# Tuning a minibinder against an archaeal ArsR family regulator

The target is an ArsR family transcriptional regulator from Archaea, possibly one domain of it: MNRIKVINEPSELVPMLRAVDTPIKREVLKEVTLEWKTADEIEKKFGPEGREATIFFEKMKLVETRWLSTNGQYPEKSYHTYYTSFSINAQWPVYEISDVLAAAMMPEDEYAEVENKILEQIGSTGKFSGDVAEALGLSSTMLKSLVRRSVKMDYRGHKIEPIKEE

The starting design is a 67-residue helical minibinder: SSELEEVAEFVKENGLQNILFKRLLLIYIALREGMSRDEIKEALSRYFDEDEVEEVLEILDDFRRRR

Folding the sequences together gives this model.
């Protein structure tokens, strides 16, 4: 099956850049492109950073999952890449690309601070992106790029909502 | 080899066909690693021709002017 991800706006590049930005992430992607792998198999080969990479890939919808019954005591979740190719359909102004790069590379401590400010703005039920951008003094592209980097929130239409964890 | 050279090899081997994404990935890694313009040019010249390297450097220069 040929599964193509269409990228229509620049902030969607942020998770793509971050998906391949460490040696461990690149190796995990290679592994799960070749065959289905469980989280335990990934952690055994690549350590806890490998397991964290699979969590990130799942949240960003770069992998699909299935539950496998093994001769272990509980079913294990396994991972495989979902898309076979990406199609990027737009030319974007240089200033939007600058925001994408800045958000993607923002140091983790600085990012955690701004991520928390966005989470405070949206609360438990979410908030319209334009209102959050105005409240925080961020450009539309910068805010979208910061949200796309997060595993704690996502867009639903024009609204930013927290991701509920159970 | 440097992280940028590893990414350059990854890009070539894994068929990243979108020219913009390829360039942005290379720039992103170079900026994260704190590489100078000359270091980036030297690293990428092993993998890409002079014209392609110069296009990457132009995007890098624009990014640094805005920041």
């Amino acid at each position: 099956m040929n599964r193509i991800k269409v990228i229509n706006e620049p902030s969607e590049l942020v998770p793509m850049l971050r998906a391949v930005d460490t040696p461990i992430k690149r190796e995990v992607l290679k592994e799960v492109t070749l065959e289905w792998k469980t989280a335990d198999e990934i952690e055994k080969k690549f350590g806890p950073e490998g397991r964290e990479a699979t969590i990130f890939f799942e949240k960003m919808k770069l992998v699909e999952t299935r539950w496998l019954s093994t001769n272990g005591q509980y079913p294990e979740k396994s991972y495989h890449t979902y898309y076979t190719s990406f199609s990027i359909n737009a030319q974007w102004p240089v200033y939007e690309i600058s925001d994408v790069l800045a958000a993607a590379m923002m140091p983790e401590d600085e990012y955690a601070e701004v991520e928390n400010k966005i989470l405070e703005q949206i609360g438990s039920t979410g908030k319209f992106s334009g209102d959050v951008a105005e409240a925080l003094g961020l450009s539309s592209t910068m805010l979208k790029s910061l949200v796309r980097r997060s595993v704690k929130m996502d867009y639903r239409g024009h609204k930013i909502e927290p991701i509920k964890e159970e | 080899s440097s992280e940028l050279e590893e990414v350059a090899e990854f890009v070539k081997e894994n068929g990243l066909q979108n020219i913009l994404f390829k360039r942005l990935l290379l720039i992103y890694i170079a900026l994260r690693e704190g590489m100078s313009r000359d270091e980036i040019k030297e690293a990428l010249s092993r993998y890409f021709d002079e014209d392609e390297v110069e296009e990457v450097l132009e995007i890098l220069d624009d990014f640094r002017r805005r920041r």

The site on the target is largely hydrophobic. It joins a helical stretch bearing M16, L17 and V20, a strand and loop bearing I88 and W92, and a helix bearing I97, L101 and M105. The target's charged R18, D21, R26 and D99 lie alongside. The binder lays helix 2 across this surface, with helices 1 and 4 adding further contacts.

All structures here are models, and computation rather than measurement decides whether a swap strengthens, weakens or maintains binding. Each trial modifies the best design so far, called the template, and is compared with it.

## Trial 1: F21->E and Y28->I

The predicted effect of F21->E with Y28->I is that binding gets much weaker. Both positions lie in binder helix 2. In the template, F21 rests against target M16, L17 and I88, while Y28 lies on target L17, D21, A104 and M105 and hydrogen-bonds to R18, D21 and the A104 backbone. The variant cannot be placed reliably on the target. Putting a charge in a hydrophobic patch and removing a hydrogen-bonding ring could each be responsible.

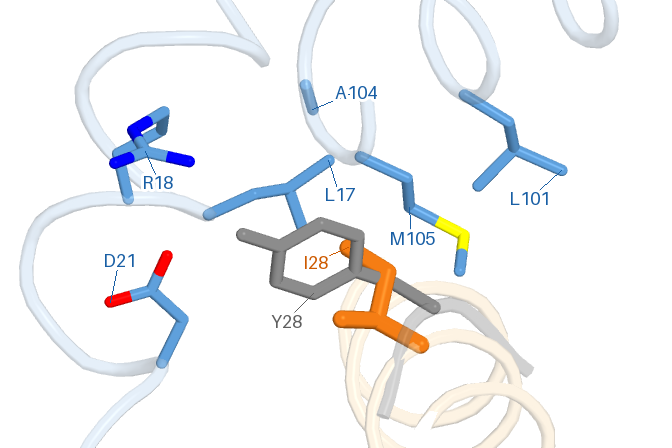
Y28->I near target L17, R18, D21, A104 and M105, with the old side chain gray, the new one orange and target residues blue. Each close-up shows one of several predicted models, with close polar atoms joined by dashes; the discussion ignores those that don't recur across predictions.

## Trial 2: F21->I

The F21->I variant is predicted to bind far more weakly than the template. Isoleucine still reaches target M16 and I88 but loses L17, and binder E3 loses contact with target P23. Hydrophobicity alone seems insufficient here: the broad ring probably fills a space that a shorter, branched side chain cannot.

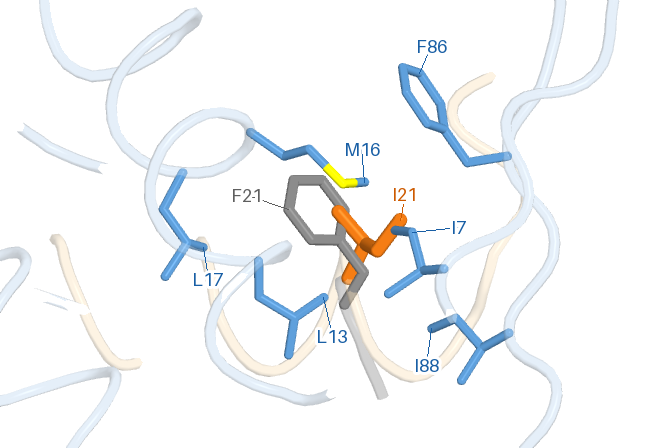
F21->I beside target M16, L17 and I88.

## Trial 3: L25->F

If the binder acquires L25->F, the complex is expected to be less stable. This helix 2 position touches target L17 and V20 with either side chain, and binder N18 even gains a hydrogen bond to the backbone of target I88. The contacts do not explain the decline, though a rigid ring may fit less comfortably than leucine.

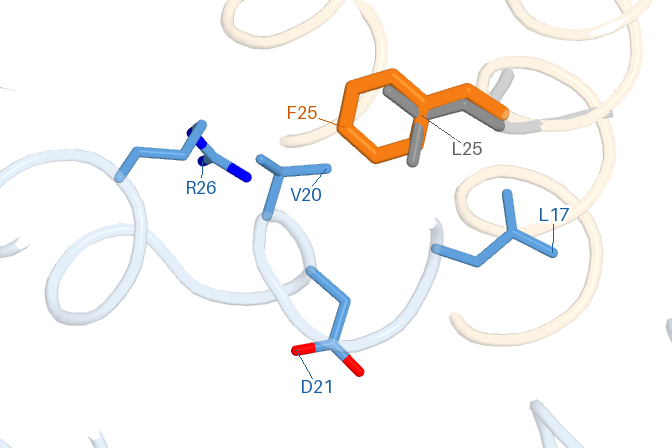
L25->F with target L17, V20, D21 and R26.

## Trial 4: I29->V and R67->Q

The expected effect of I29->V with R67->Q is that binding gets weaker. In helix 2, the shorter valine gives up isoleucine's contact with target D21. At the binder's C-terminus, neutral glutamine keeps neither arginine's salt bridge to target D99 nor its hydrogen bond to the S98 backbone. Either loss could matter.

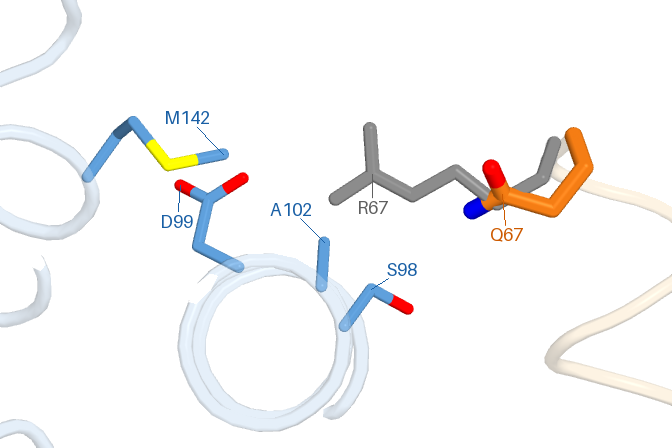
R67->Q near target S98, D99 and A102.

## Trial 5: L25->E

For the L25->E variant, predicted binding is much weaker than the template's. Glutamate still lies against target L17 and V20, but these nonpolar neighbours offer nothing to replace the water around a carboxylate, which probably makes it costly to bury. In helix 1, binder F10 gains target K30 while E3 loses P23.

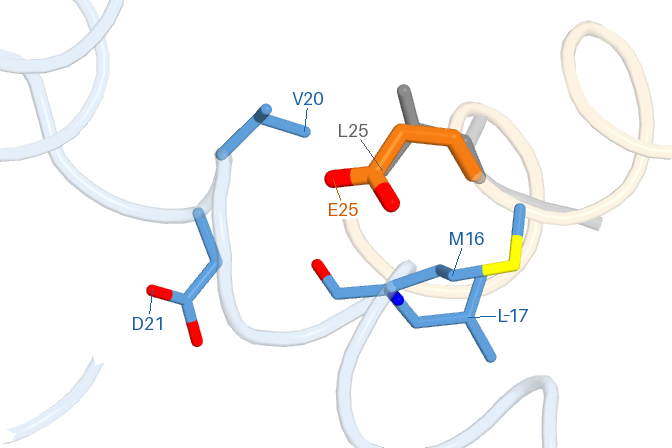
L25->E among target M16, L17, V20 and D21.

## Trial 6: Y28->F and F63->A

With Y28->F and F63->A, the complex is expected to be far less stable. Phenylalanine at binder position 28 preserves the ring's packing but, lacking a hydroxyl, makes none of the hydrogen bonds to target R18, D21 and A104. In helix 4, alanine abandons the patch of target S98, L101, A102 and M105 that F63 covers. Binder R32 also ends up near the like-charged target R18. The pairing hides how much each swap costs.

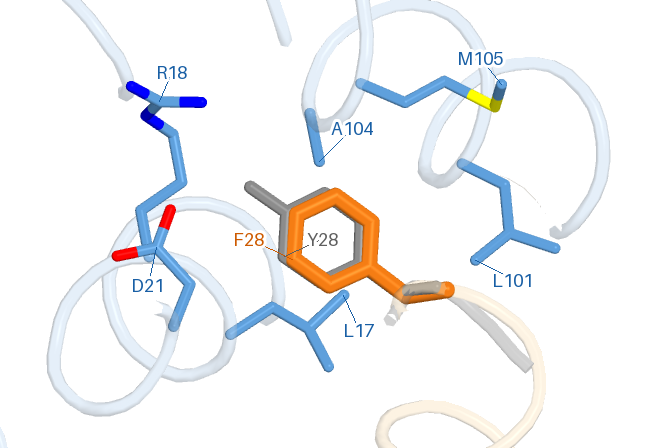
Y28->F with target L17, R18, D21, A104 and M105.

## Trial 7: V7->A and L31->V

The predicted effect of V7->A with L31->V is that binding gets stronger. Binder position 7, in helix 1, only grazes target R26 before and after, and position 31, in helix 2, stays against target M105. Elsewhere, binder F21 gains target V20, while E3 and E6 lose their salt bridges to target R26 and I29 loses its packing on target D21.

The smaller side chains may let the helices settle differently, but the contacts give no clear explanation and neither swap can be credited alone. Both enter the template.

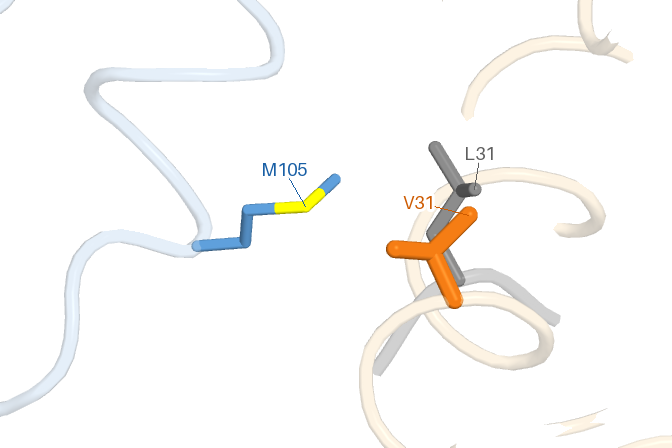
L31->V next to target M105.

## Trial 8: L24->D and D62->E

The variant carrying L24->D and D62->E is predicted to bind far more weakly than the new template. Binder L24, in helix 2, sits against target I97 and L101, whereas aspartate only brushes them. Binder L20 also loses target W92. Since position 62 in helix 4 keeps its charge and its contact with target V94, the aspartate in a hydrophobic pocket is the likelier cause, though it is not tested alone.

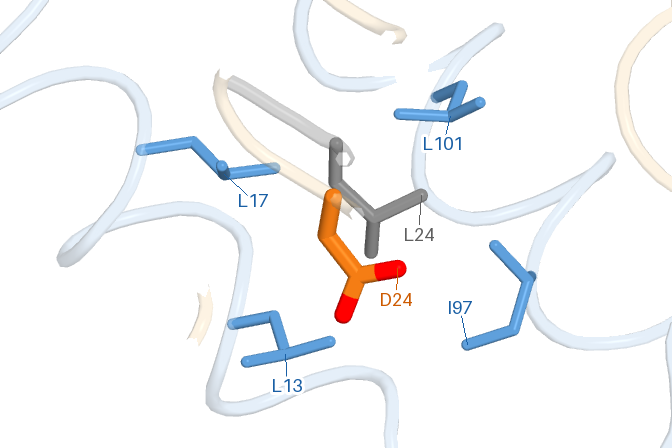
L24->D facing target L13, L17, I97 and L101.

## Trial 9: L25->Y

Should the binder acquire L25->Y, the modelled complex becomes much less stable. Tyrosine retains target L17 and V20 and adds hydrogen bonds to target R26 and the V20 backbone. Binder E3, E6 and I29 recover their earlier contacts, but F21 loses target V20. Together with phenylalanine and glutamate, this suggests that position 25 suits a moderately sized aliphatic side chain, and that added hydrogen bonds need not compensate for a poorer fit.

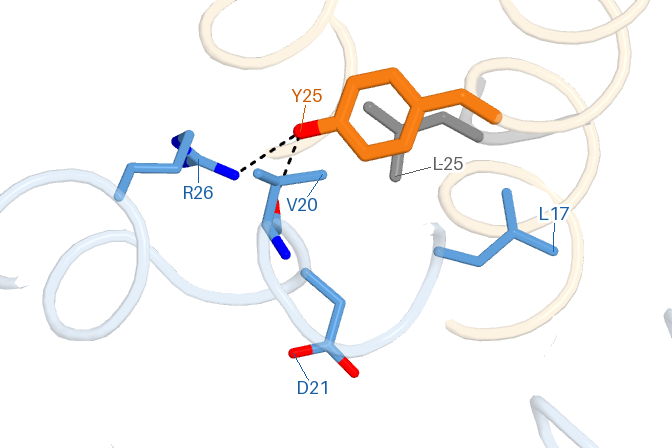
L25->Y with target L17, V20, D21 and R26.

## Trial 10: V31->A and R32->G

Together, V31->A and R32->G are predicted to make binding much weaker. Alanine still touches target M105, but glycine loses both arginine's salt bridge to target D21 and its hydrogen bond to that residue's backbone. Glycine also tends to destabilize helices and may loosen binder helix 2. Alanine's share of the decline is unknown.

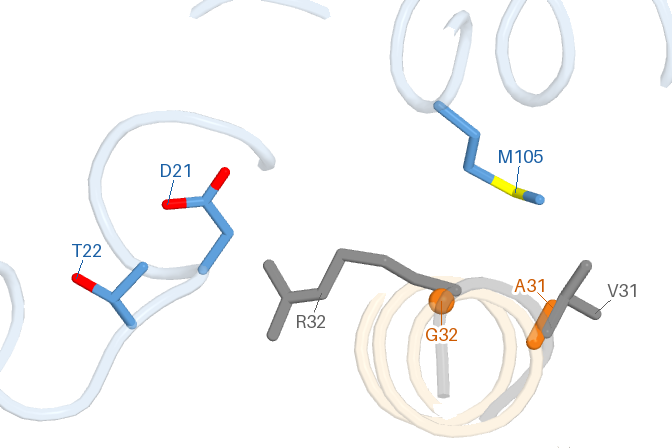
R32->G and V31->A near target D21, T22 and M105.

## Trial 11: L20->E and F63->Y

Binding of the variant with L20->E and F63->Y is computed to be far weaker than the template's. Binder L20, early in helix 2, leans on target W92, while glutamate leaves that ring and merely skims Q91. Tyrosine at position 63 keeps the same target neighbours as phenylalanine, and binder Y28 loses its hydrogen bond to target R18. The lost hydrophobic contact is a plausible cause, but the new hydroxyl may also be poorly accommodated.

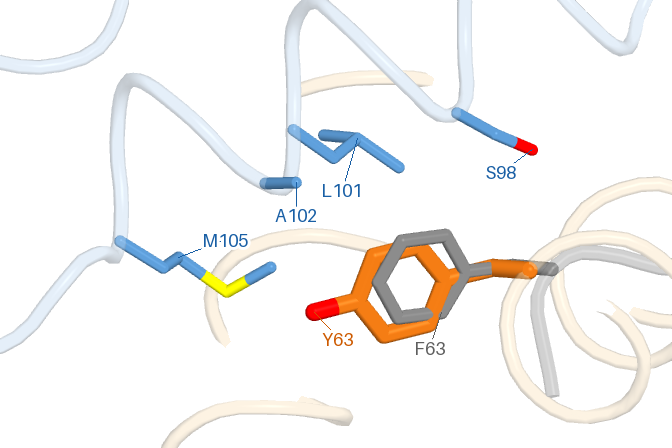
F63->Y against target S98, L101, A102 and M105.

## Trial 12: L24->V

Given L24->V, the complex is expected to be less stable. Valine keeps target I97 and L101 and adds L17, while binder Y28 gains target L101 but loses its hydrogen bond to R18. Like aspartate, valine is shorter than leucine, so it may fill this pocket less well and let its neighbours shift. Touching more residues does not guarantee tighter packing.

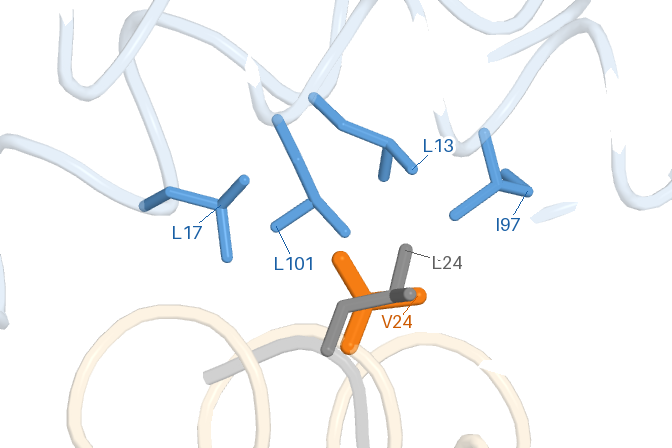
L24->V among target L13, L17, I97 and L101.

## Trial 13: E6->Y and R67->H

The computed effect of E6->Y with R67->H is that binding gets far weaker. In binder helix 1, tyrosine turns a glancing contact with target P23 and R26 into real packing and hydrogen-bonds to E27. Histidine at position 67 touches target A102 but loses the hydrogen bonds to S98 and the salt bridge to D99. Both replacements of R67 lose these links, which hints at their value, but each comes with a second swap.

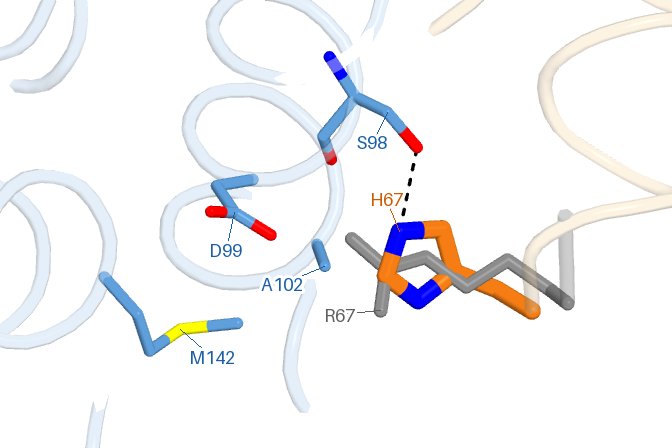
R67->H near target S98, D99 and A102.

## Trial 14: R32->I

The R32->I variant has weaker predicted binding than the template. Isoleucine finds target M105 but, like glycine, forfeits the salt bridge and backbone hydrogen bond to target D21. With the swap made alone, the inference is firmer: this position seems better served by a long, positive hydrogen-bond donor than by extra hydrophobic contact.

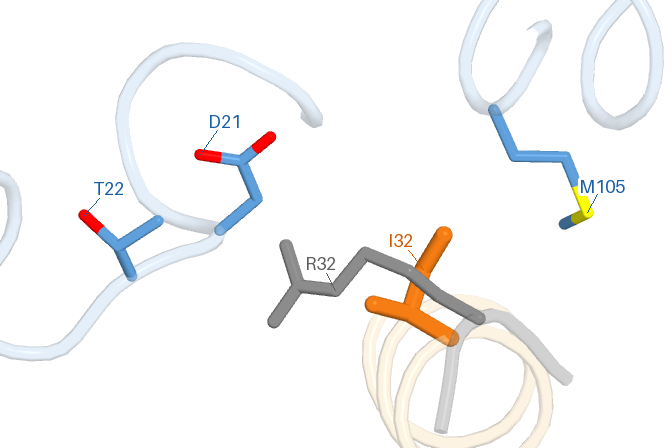
R32->I with target D21, T22 and M105.

## Trial 15: I29->R

Once the binder acquires I29->R, the complex is predicted to be far less stable. Isoleucine sits only lightly against target D21 and R26. The new arginine hydrogen-bonds to the D21 backbone, while binder R32 loses that same bond, leans on target M105 and lies close to the positive target R18. The two binder arginines appear to compete, displacing an existing interaction and crowding like charges.

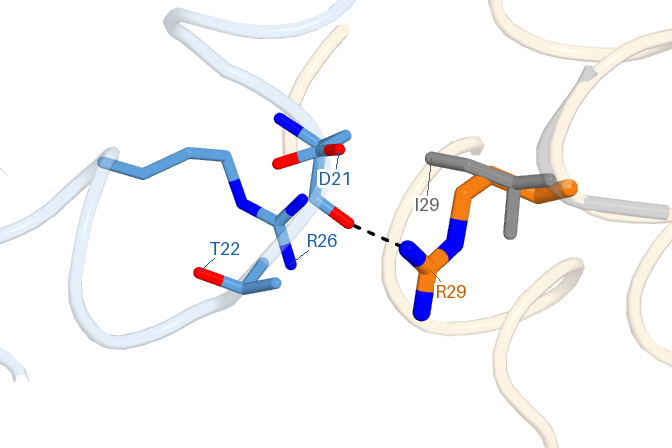
I29->R near target D21, T22 and R26.

## Trial 16: F63->I

The predicted effect of F63->I is that binding gets weaker. Phenylalanine spreads over target S98, L101, A102 and M105, whereas isoleucine only skims I97, S98 and L101. Binder Y28 picks up target L101, apparently without making up the difference. As with alanine, a smaller side chain seems unable to span the gap from helix 4 to this patch.

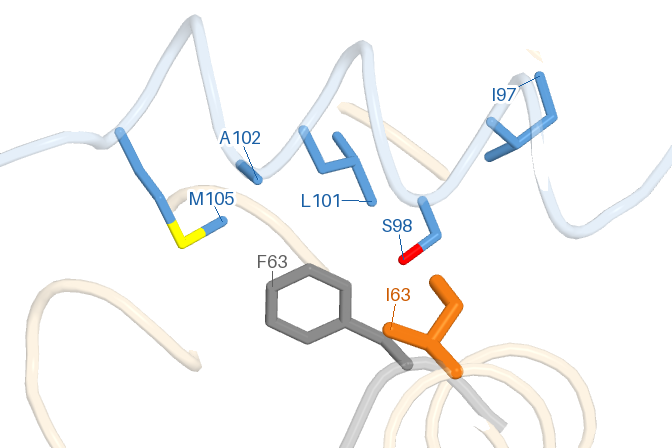
F63->I facing target I97, S98, L101, A102 and M105.

## Trial 17: V56->T

The V56->T variant is predicted to bind more strongly than the template. Neither side chain at this helix 4 position makes a lasting contact with the target. Binder E3 and E6 regain salt bridges to target R26, and E6 also packs against it. Meanwhile binder R32 loses its salt bridge to target D21, keeping the backbone hydrogen bond, and F63 loses target S98.

The effect is presumably indirect. The R26 salt bridges also return in variants that fare poorly, so they cannot explain it alone. The swap is carried forward.

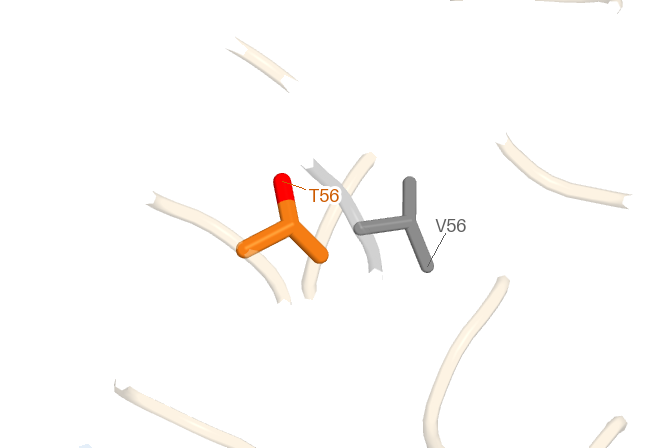
V56->T, with no target residue near enough to be drawn.

## The resulting design

The best design combines V7->A, L31->V and V56->T. It has a confidently modelled interface and is predicted to bind far more strongly than the starting design.

Its sequence is: SSELEEAAEFVKENGLQNILFKRLLLIYIAVREGMSRDEIKEALSRYFDEDEVEETLEILDDFRRRR

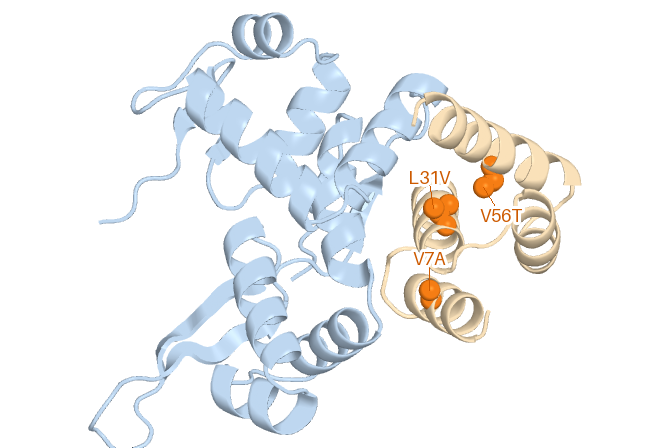
The final complex, with the target pale blue, the binder pale orange and the side chains that differ from the start shown as orange spheres.

## What this target wants from a binder

The predictions favor a closely fitted hydrophobic face on binder helix 2, supported by helix 4. Single swaps argue for phenylalanine at position 21 against target M16, L17, V20 and I88, leucine at 24 against L17, I97 and L101, leucine at 25 against L17 and V20, and phenylalanine at 63 against L101, A102 and M105. Binder L20 on target W92 also looks useful, although it is changed only in a pair.

Around that face, the models favor binder R32, donating a hydrogen bond to the backbone of target D21. Binder Y28 appears to contribute both a ring and a hydroxyl, though it is never changed alone. An arginine near target S98 and D99 is another plausible asset, supplied by R67 earlier and by R66 in the final model. The salt bridges from binder E3 and E6 to target R26 do not track the outcomes.

The predictions disfavor acidic residues on the hydrophobic face, smaller side chains at binder positions 21, 24 and 63, rings at 25, and an arginine at 29 competing with R32. The predicted gains come from modest swaps at the edge of the interface or away from it, with the central side chains left intact.